Biochemist: The target is beta-glucosidase from Brevibacterium aurantiacum: MQVDGDEVHLPIDRYSTMGDALANPKSGPVLREQLESQSGAADELSGILPDGVPMETLLNSLPLGQMSMIAGDAFTPGMLDDTIELANSDQE

The starting antibody Fv has a heavy chain (HC) and a light chain (LC), each numbered sequentially: VH: EVQLVESGGGLVQPGGSLRLSCAASGYSISNKYTHWVRQAPGKGLEWVARVYAGNGRASYNQKFKGRFTLSVDNSKNTAYLQMNSLRAEDTAVYYCARYGLRWWGQGTLVTVSS VL: DIQMTQSPSSLSASVGDRVTITCRSSQSVFHIGDYYLLHWYQQKPGKAPKLLIYTASYLQSGVPSRFSGSGSGTDFTLTISSLQPEDFATYFCSQTYALRFTFGQGTKVEIK

Predicted starting complex, target first:
Amino acid sequence: MQVDGDEVHLPIDRYSTMGDALANPKSGPVLREQLESQSGAADELSGILPDGVPMETLLNSLPLGQMSMIAGDAFTPGMLDDTIELANSDQE
Amino acid sequence: EVQLVESGGGLVQPGGSLRLSCAASGYSISNKYTHWVRQAPGKGLEWVARVYAGNGRASYNQKFKGRFTLSVDNSKNTAYLQMNSLRAEDTAVYYCARYGLRWWGQGTLVTVSS
Amino acid sequence: DIQMTQSPSSLSASVGDRVTITCRSSQSVFHIGDYYLLHWYQQKPGKAPKLLIYTASYLQSGVPSRFSGSGSGTDFTLTISSLQPEDFATYFCSQTYALRFTFGQGTKVEIK
């Protein structure tokens, strides 16, 4: 549901989750596009995580600052910084 | 049937080069990671490197960076490990593996000897 | 760098014995919630390693239920509740960090 002129979102930092960043109206679309381009890392992680745990649910519990620890170069410090900067910007 | 088959191992002199192949069948390597793991005779397992077939990017155990290079050929569904400046301590069985190291090939033996 | 140390390096046991192998990490193993990225492999002579346990305690498909794993932080255990003739092999622990892997030195389980 979109409320015109009254978007609800929280400030994003390195302790916010992937879910928080994906729900943010500014960082969400860009982050989703980047994650889709890096789908190989998610597939690889499925090999080392329990069956039946949705990858989206698991990633939504992870702090942004820890993404490189599971995804390696698929989520760089630069991507982290860009996501945070975009989410907290006043630009549309 | 999903399989990984390594090939290209053999006897090589110190300072020589060798290219190993990891041919996949039963699945596409596109947009997936392939890993190399080695085992010196009578010794433990050692992760060497990984490559992502989606963009050809590789990540290496620091011990091997500079001498070993990974590449992929998506049209042949095959990953490659190029080994240069080989030393006696590189003598090992080399395995390729996928999916978080759940699935392994049978290995190929590289012997580096004068 | 994370170092993985297994104990014992080797052991002798009889069919039917309960066998316990430990794996200690020099640093806390990376985890997502309660999922520690710590794995166990079995290797028989001349064969590739075979995954037994992933994420500390989850059994790989086709692995007998006599194998189990437990642990958290830096200390992890592989248990074989009743050793069978086909279980005489070398066992390795491994951890994952940034899609990279580090292995313990191995534990050889031999027939007494």
């Amino acid at each position: 549901m979109q409320v015109d002129g009254d978007e609800v979102h929280l400030p994003i930092d390195r302790y916010s989750t992937m879910g928080d960043a994906l729900a943010n109206p500014k960082s969400g679309p860009v982050l989703r596009e980047q994650l889709e381009s890096q789908s190989g890392a998610a597939d690889e992680l499925s090999g080392i995580l329990p069956d039946g745990v949705p990858m989206e649910t698991l990633l939504n519990s992870l702090p942004l600052g820890q993404m490189s620890m599971i995804a390696g170069d698929a989520f760089t410090p630069g991507m982290l910084d860009d996501t945070i900067e975009l989410a907290n910007s006043d630009q549309e | 049937e999903v399989q990984l088959v390594e090939s290209g191992g053999g006897l090589v002199q110190p300072g020589g080069s060798l290219r190993l192949s990891c041919a996949a069948s039963g699945y596409s390597i596109s947009n997936k990671y392939t890993h190399w793991v080695r085992q010196a005779p009578g010794k433990g397992l050692e992760w060497v490197a990984r490559v992502y077939a989606g963009n050809g990017r590789a990540s290496y155990n620091q011990k091997f960076k500079g001498r070993f290079t990974l590449s992929v050929d998506n049209s042949k569904n095959t990953a490659y490990l190029q080994m240069n400046s080989l030393r006696a301590e590189d003598t090992a069985v080399y395995y390729c593996a996928r999916y978080g190291l759940r699935w392994w090939g049978q290995g190929t033996l590289v012997t580096v000897s004068s | 760098d994370i170092q993985m140390t297994q104990s014992p390096s080797s052991l002798s046991a009889s069919v039917g014995d309960r066998v316990t192998i430990t794996c200690r990490s020099s640093q806390s193993v990376f985890h997502i919630g309660d999922y520690y990225l710590l794995h166990w492999y079995q290797q028989k002579p001349g064969k590739a390693p075979k995954l037994l346990i992933y994420t500390a305690s989850y059994l790989q498909s086709g692995v007998p239920s006599r194998f189990s794993g437990s642990g958290s932080g830096t200390d992890f255990t592989l248990t074989i509740s009743s050793l069978q003739p086909e279980d005489f092999a070398t066992y390795f622990c491994s951890q994952t960090y940034a899609l990279r892997f580090t292995f313990g030195q191995g534990t050889k389980v031999e027939i007494k």

Structural biologist: All structures and binding effects here are a prediction model's presumably sensible guesses, not measurements.

Biochemist: What does LC A98S do in CDR-L3?

Structural biologist: It is predicted to be tolerated, with no real change. Serine loses alanine's packing against target M69 but keeps the hydrogen bond between their backbones, which needs no particular side chain. The starting design remains the template, the best design so far.

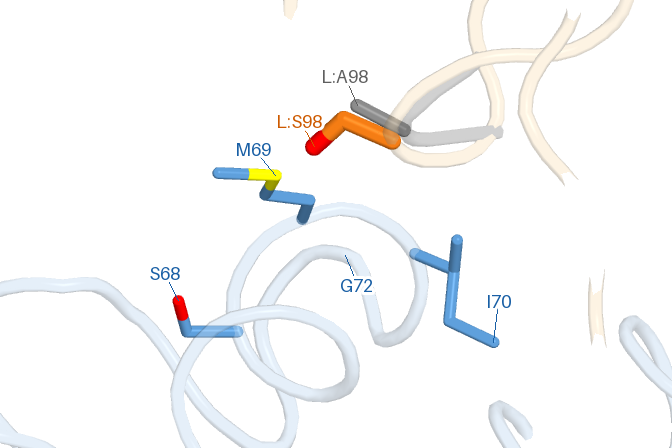
LC A98S near target M69 and I70, with the old side chain gray, the new one orange and target residues blue. In every panel, a dashed line is a polar contact in that particular model; only those that persist from model to model count as bonds in the text.

Biochemist: And HC Y99R, in CDR-H3?

Structural biologist: Computed binding stays level, so the template stands. Tyrosine lies against target D43, S46 and G47; arginine keeps the G47 contact and hydrogen-bonds to S46. Losses elsewhere, including the salt bridge from HC K32 to target D43, may cancel that gain.

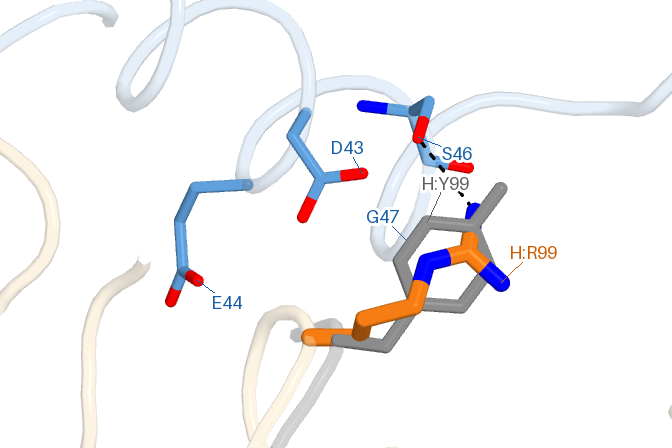
HC Y99R beside target D43, S46 and G47.

Biochemist: What about combining HC H35K, Y99N and R102G with LC Y35M?

Structural biologist: That mutant scores far below the template. The original HC residues hydrogen-bond to target E44, cover D43, S46 and G47, and pair with D51, while LC Y35 meets a hydrophobic patch around target P50. The mutant cannot be placed reliably, and no single swap can be blamed.

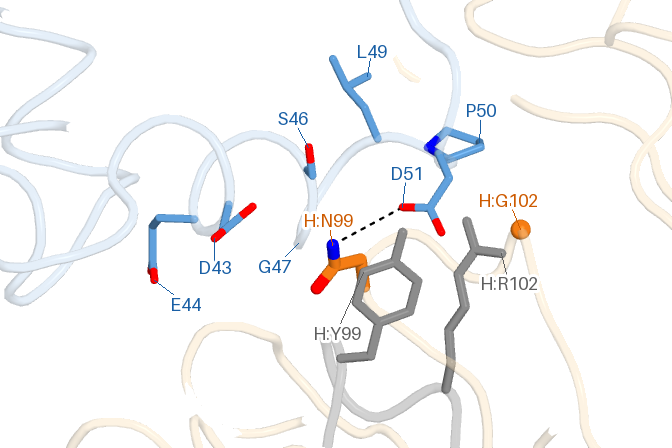
HC Y99N and R102G with target D43, G47 and D51.

Biochemist: How do LC Y35N, T55K, T96S and L99I fare together?

Structural biologist: They are predicted to diminish binding greatly. In the template, the first three positions gather around target I48, L49 and P50, and LC L99 touches target E44 and A71. Polar or charged replacements may suit the greasy patch poorly, but the mutant's binding geometry is too uncertain to tell.

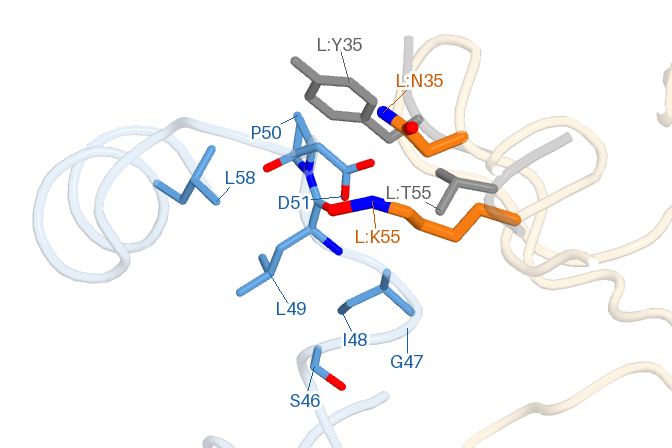
LC T55K and Y35N around target I48, L49 and P50.

Biochemist: Next, HC Y99T and G100A with LC Y35L and L99G?

Structural biologist: Computed binding goes up, and this mutant becomes the template. HC T99 hydrogen-bonds to target D43, where tyrosine only packed. HC A100 keeps its backbone bond to target E44 and adds packing against E44 and G47, plausibly because a methyl group fits close to the helix. LC L35 retains target P50 and L58 but loses L49 and V53, and LC G99 hardly reaches the target. The swaps come together, so none earns individual credit.

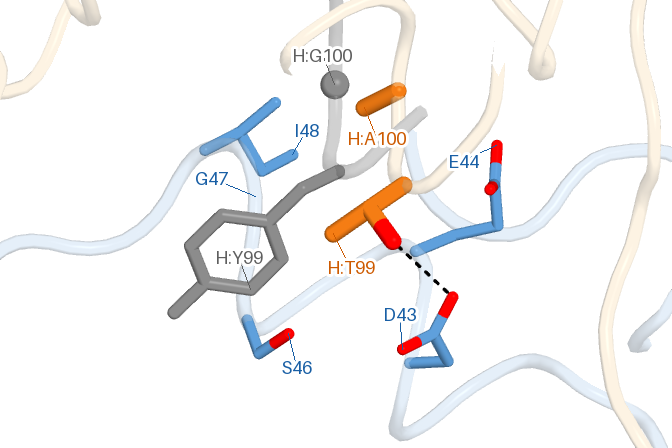
HC Y99T and G100A against target D43, E44 and G47.

Biochemist: What happens with HC R102G alone?

Structural biologist: It is predicted to be severely damaging. This CDR-H3 arginine rests on target G47 and hydrogen-bonds to its backbone. Glycine has no side chain to do that, and no trustworthy arrangement of the complex emerges, suggesting that the arginine is an anchor.

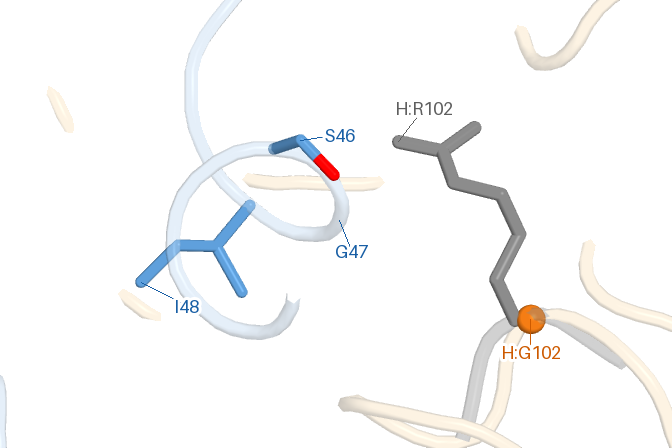
HC R102G, overlaid on the template's pose, near target S46, G47 and I48.

Biochemist: And HC N31Y, in CDR-H1?

Structural biologist: The mutant scores level with the template and is not kept. Asparagine only grazes target residues E36 to G40, and tyrosine merely brushes S37 and G40, as one might expect at the rim of an interface.

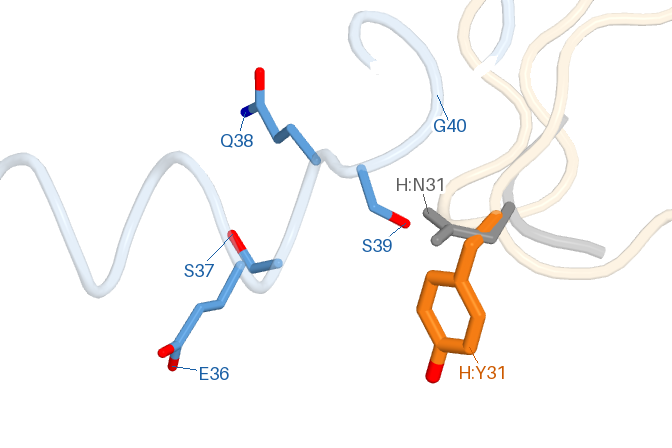
HC N31Y alongside target E36 to G40.

Biochemist: What about leucine there, HC N31L?

Structural biologist: Computed binding is essentially unchanged. Leucine does settle against target S37, but a hydrophobic touch on a small polar residue apparently adds little. The template keeps asparagine.

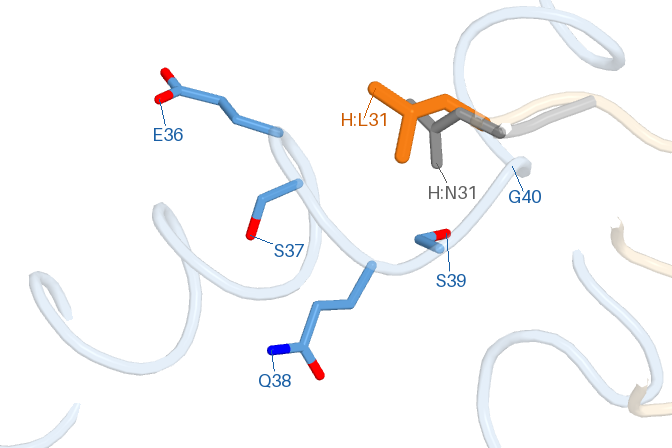
HC N31L beside target S37 and its neighbours.

Biochemist: How does LC A98L compare?

Structural biologist: It is predicted to bind more weakly. The backbone bond to target M69 survives and leucine adds packing there, while target I70 loses contact with LC L37 and gains it with LC F30. Since serine was tolerated earlier, the extra bulk may unsettle the neighbouring loop, though the contacts give no clear cause.

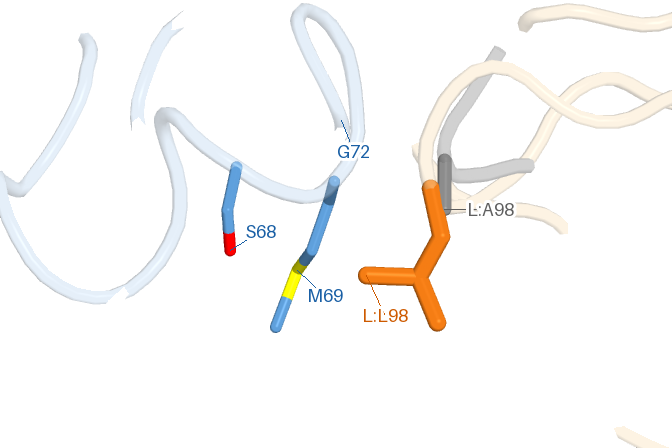
LC A98L near target S68, M69 and G72.

Biochemist: What does HC G54K do in CDR-H2?

Structural biologist: This swap is predicted to boost binding, and it joins the template. Glycine has no lasting contact, whereas lysine reaches the backbone of target S37 and donates a hydrogen bond. That reach probably helps, even though HC Y52 loses its bond to the target Q38 backbone.

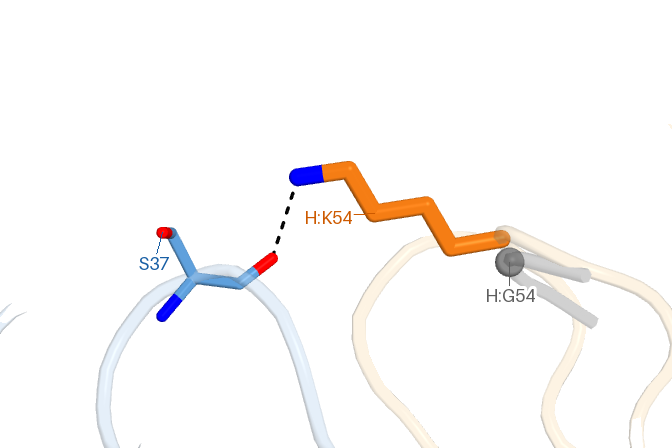
HC G54K with target S37.

Biochemist: Back in CDR-H3, what about HC T99L?

Structural biologist: It is predicted to be advantageous and is carried forward. Oddly, leucine gives up threonine's hydrogen bond to target D43 and only skims the surface, and HC K32 loses its salt bridge to that aspartate. Meanwhile, the HC Y33 backbone bonds to target D43, and HC Y52 and K54 gain contacts with target S37. The benefit may therefore be indirect, through how the neighbouring loops settle.

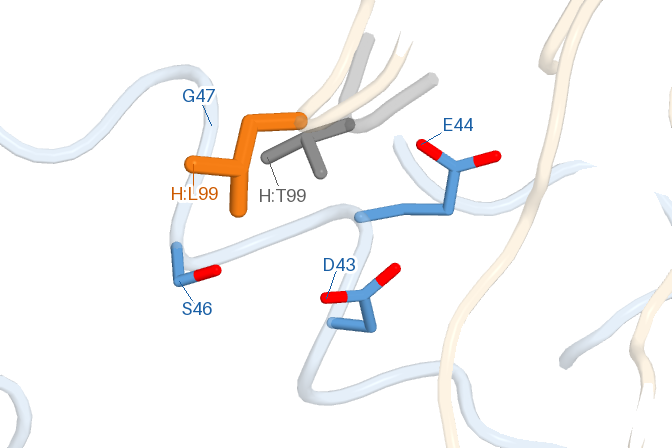
HC T99L near target D43, S46 and G47.

Biochemist: And HC S59N, in CDR-H2?

Structural biologist: Computed binding goes down. Both side chains hydrogen-bond to target D73, but with asparagine, that aspartate loses its salt bridge to HC R50 and its backbone bond to HC R57. The longer side chain seems to preserve its own bond at the expense of the surrounding network.

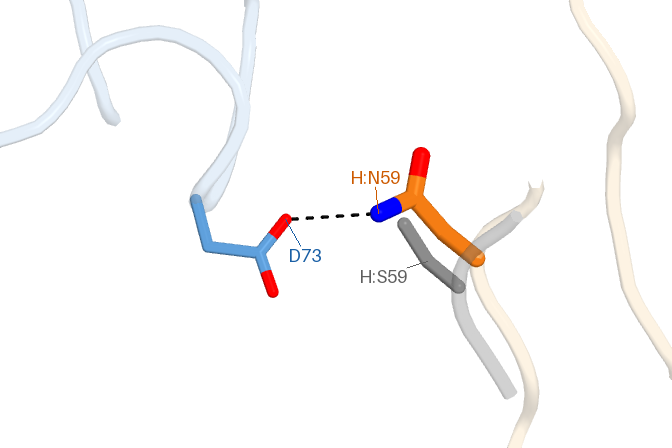
HC S59N with target D73.

Biochemist: What comes of LC L37F, in CDR-L1?

Structural biologist: It scores below the template. Leucine touches both target I48 and I70, while phenylalanine keeps only I48. HC R50 and R57 also lose their bonds to target D73, so the larger, rigid ring may shift the fit across the interface.

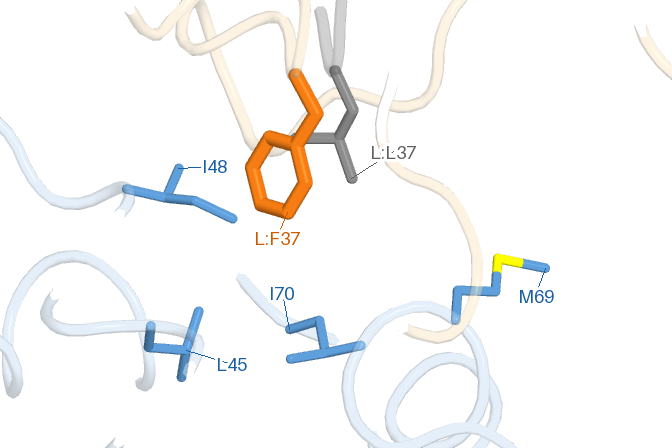
LC L37F among target L45, I48 and I70.

Biochemist: How about HC R102P?

Structural biologist: Computed binding drops sharply. In this template, arginine bonds to the backbone of target G47 and L49 and forms a salt bridge with D51. Proline, with neither charge nor a hydrogen-bond donor, makes no persistent contact, and the antibody docks differently. As with glycine, losing the arginine's grip is the likely cause.

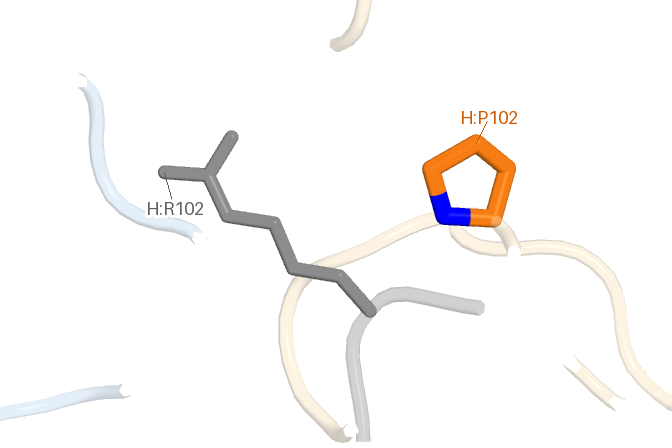
HC R102P, with the template antibody overlaid on the mutant's pose and no target residue near enough to draw.

Biochemist: Suppose HC A100E comes with LC L35I, S61Y and Y97I?

Structural biologist: That mutant is predicted to bind far more weakly. HC A100 sits against target G47; glutamate there touches target I48 but brings a negative charge close to E44. LC I35 loosens the contact with target P50, LC Y61 loses serine's faint touch on target D51, and LC I97 still meets target M69. Charge repulsion is a plausible culprit, but it is not isolated.

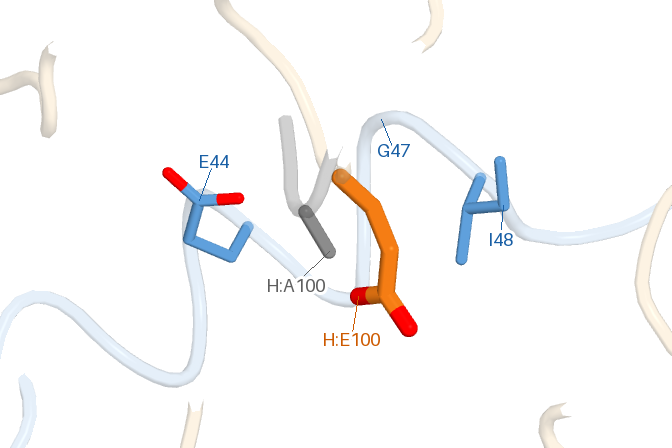
HC A100E near target E44, G47 and I48.

Biochemist: And HC R50K, Y52F and A58P with LC L37F?

Structural biologist: The set is predicted to diminish binding. HC R50 bridges target E44 and D73, whereas lysine, despite its matching charge, holds neither. Without its hydroxyl, HC F52 loses the bond to the target S37 backbone, and its packing shrinks to G40. HC position 58 has little contact either way. LC F37 touches target L45, I48 and I70, but this swap already scores below the template alone, so the others' share is unclear.

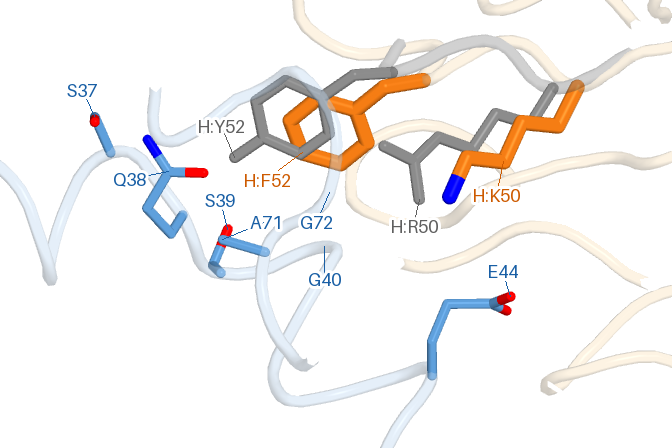
HC Y52F and R50K with target S37, G40, E44 and A71.

Biochemist: What does HC K54Y do?

Structural biologist: It is predicted to be strongly damaging. Lysine's hydrogen bond to target S37 disappears, and tyrosine scarcely meets that residue. HC Y33 also trades its bonds to target S39 and D43 for one to D73. With lysine scoring above both glycine and tyrosine, a flexible, charged donor appears to suit this spot.

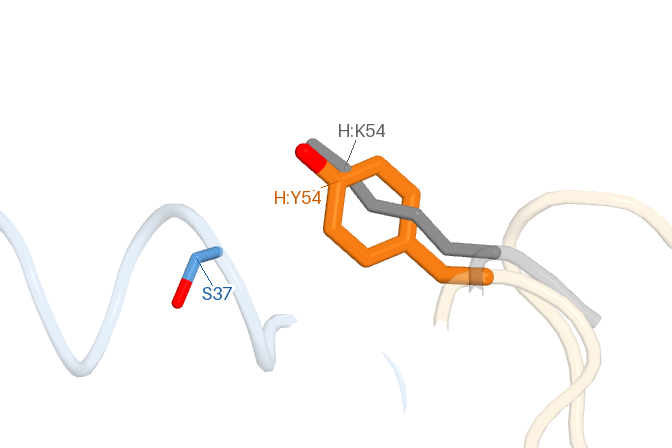
HC K54Y beside target S37.

Biochemist: What about HC Y33N with LC L37W, Y54G and A98T?

Structural biologist: Computed binding falls. HC N33 hydrogen-bonds to target G40, D43 and E44 but lacks tyrosine's packing on G40 and A74. LC W37 adds target L58, and LC T98 adds packing against target M69. However, glycine removes the contacts of framework residue LC Y54 with target I48, P50 and D51, and HC R50 loses its salt bridges. Those losses may outweigh the gains, though the swaps cannot be separated.

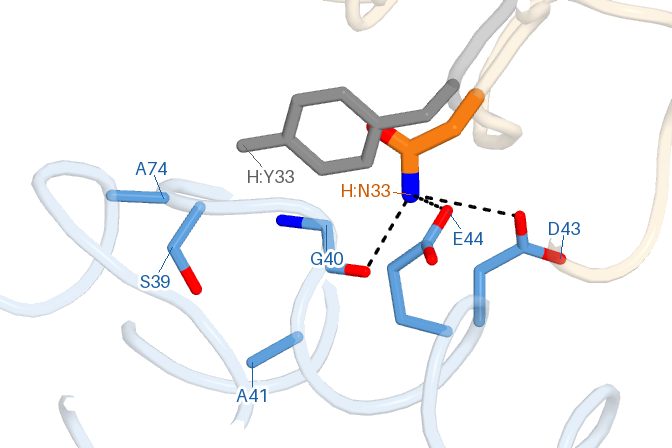
HC Y33N among target G40, D43, E44 and A74.

Biochemist: Which design is best overall?

Structural biologist: The one carrying HC G54K, Y99L and G100A with LC Y35L and L99G. Its interface is modelled with confidence, and it is predicted to bind much more tightly than the starting design: VH: EVQLVESGGGLVQPGGSLRLSCAASGYSISNKYTHWVRQAPGKGLEWVARVYAKNGRASYNQKFKGRFTLSVDNSKNTAYLQMNSLRAEDTAVYYCARLALRWWGQGTLVTVSS VL: DIQMTQSPSSLSASVGDRVTITCRSSQSVFHIGDLYLLHWYQQKPGKAPKLLIYTASYLQSGVPSRFSGSGSGTDFTLTISSLQPEDFATYFCSQTYAGRFTFGQGTKVEIK

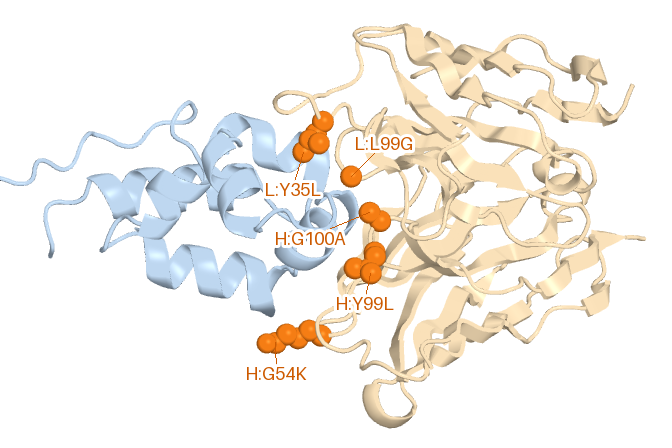
The final complex, with the target pale blue, the antibody pale orange and side chains that differ from the start as orange spheres.

Biochemist: So what does this target want from a binder?

Structural biologist: The predictions favor a heavy chain that offers positive charge and hydrogen-bond donors. Single swaps most clearly support arginine at HC 102 for target G47, L49 and D51, lysine at HC 54 for target S37, and serine at HC 59 for target D73. Contacts also argue for HC R50 between target E44 and D73, and for tyrosines at HC 33 and 52. Leucine is preferred to threonine at HC 99, and a small, neutral residue seems to fit HC 100.

On the light chain, they favor hydrophobic cover for target I48, P50, M69 and I70, with leucine at LC 37, a small residue at LC 98 and, judging from contacts, LC F30, I32 and Y54. They discourage replacing HC R102 or K54, adding bulk at HC 59, LC 37 or LC 98, and probably placing an acid beside target E44.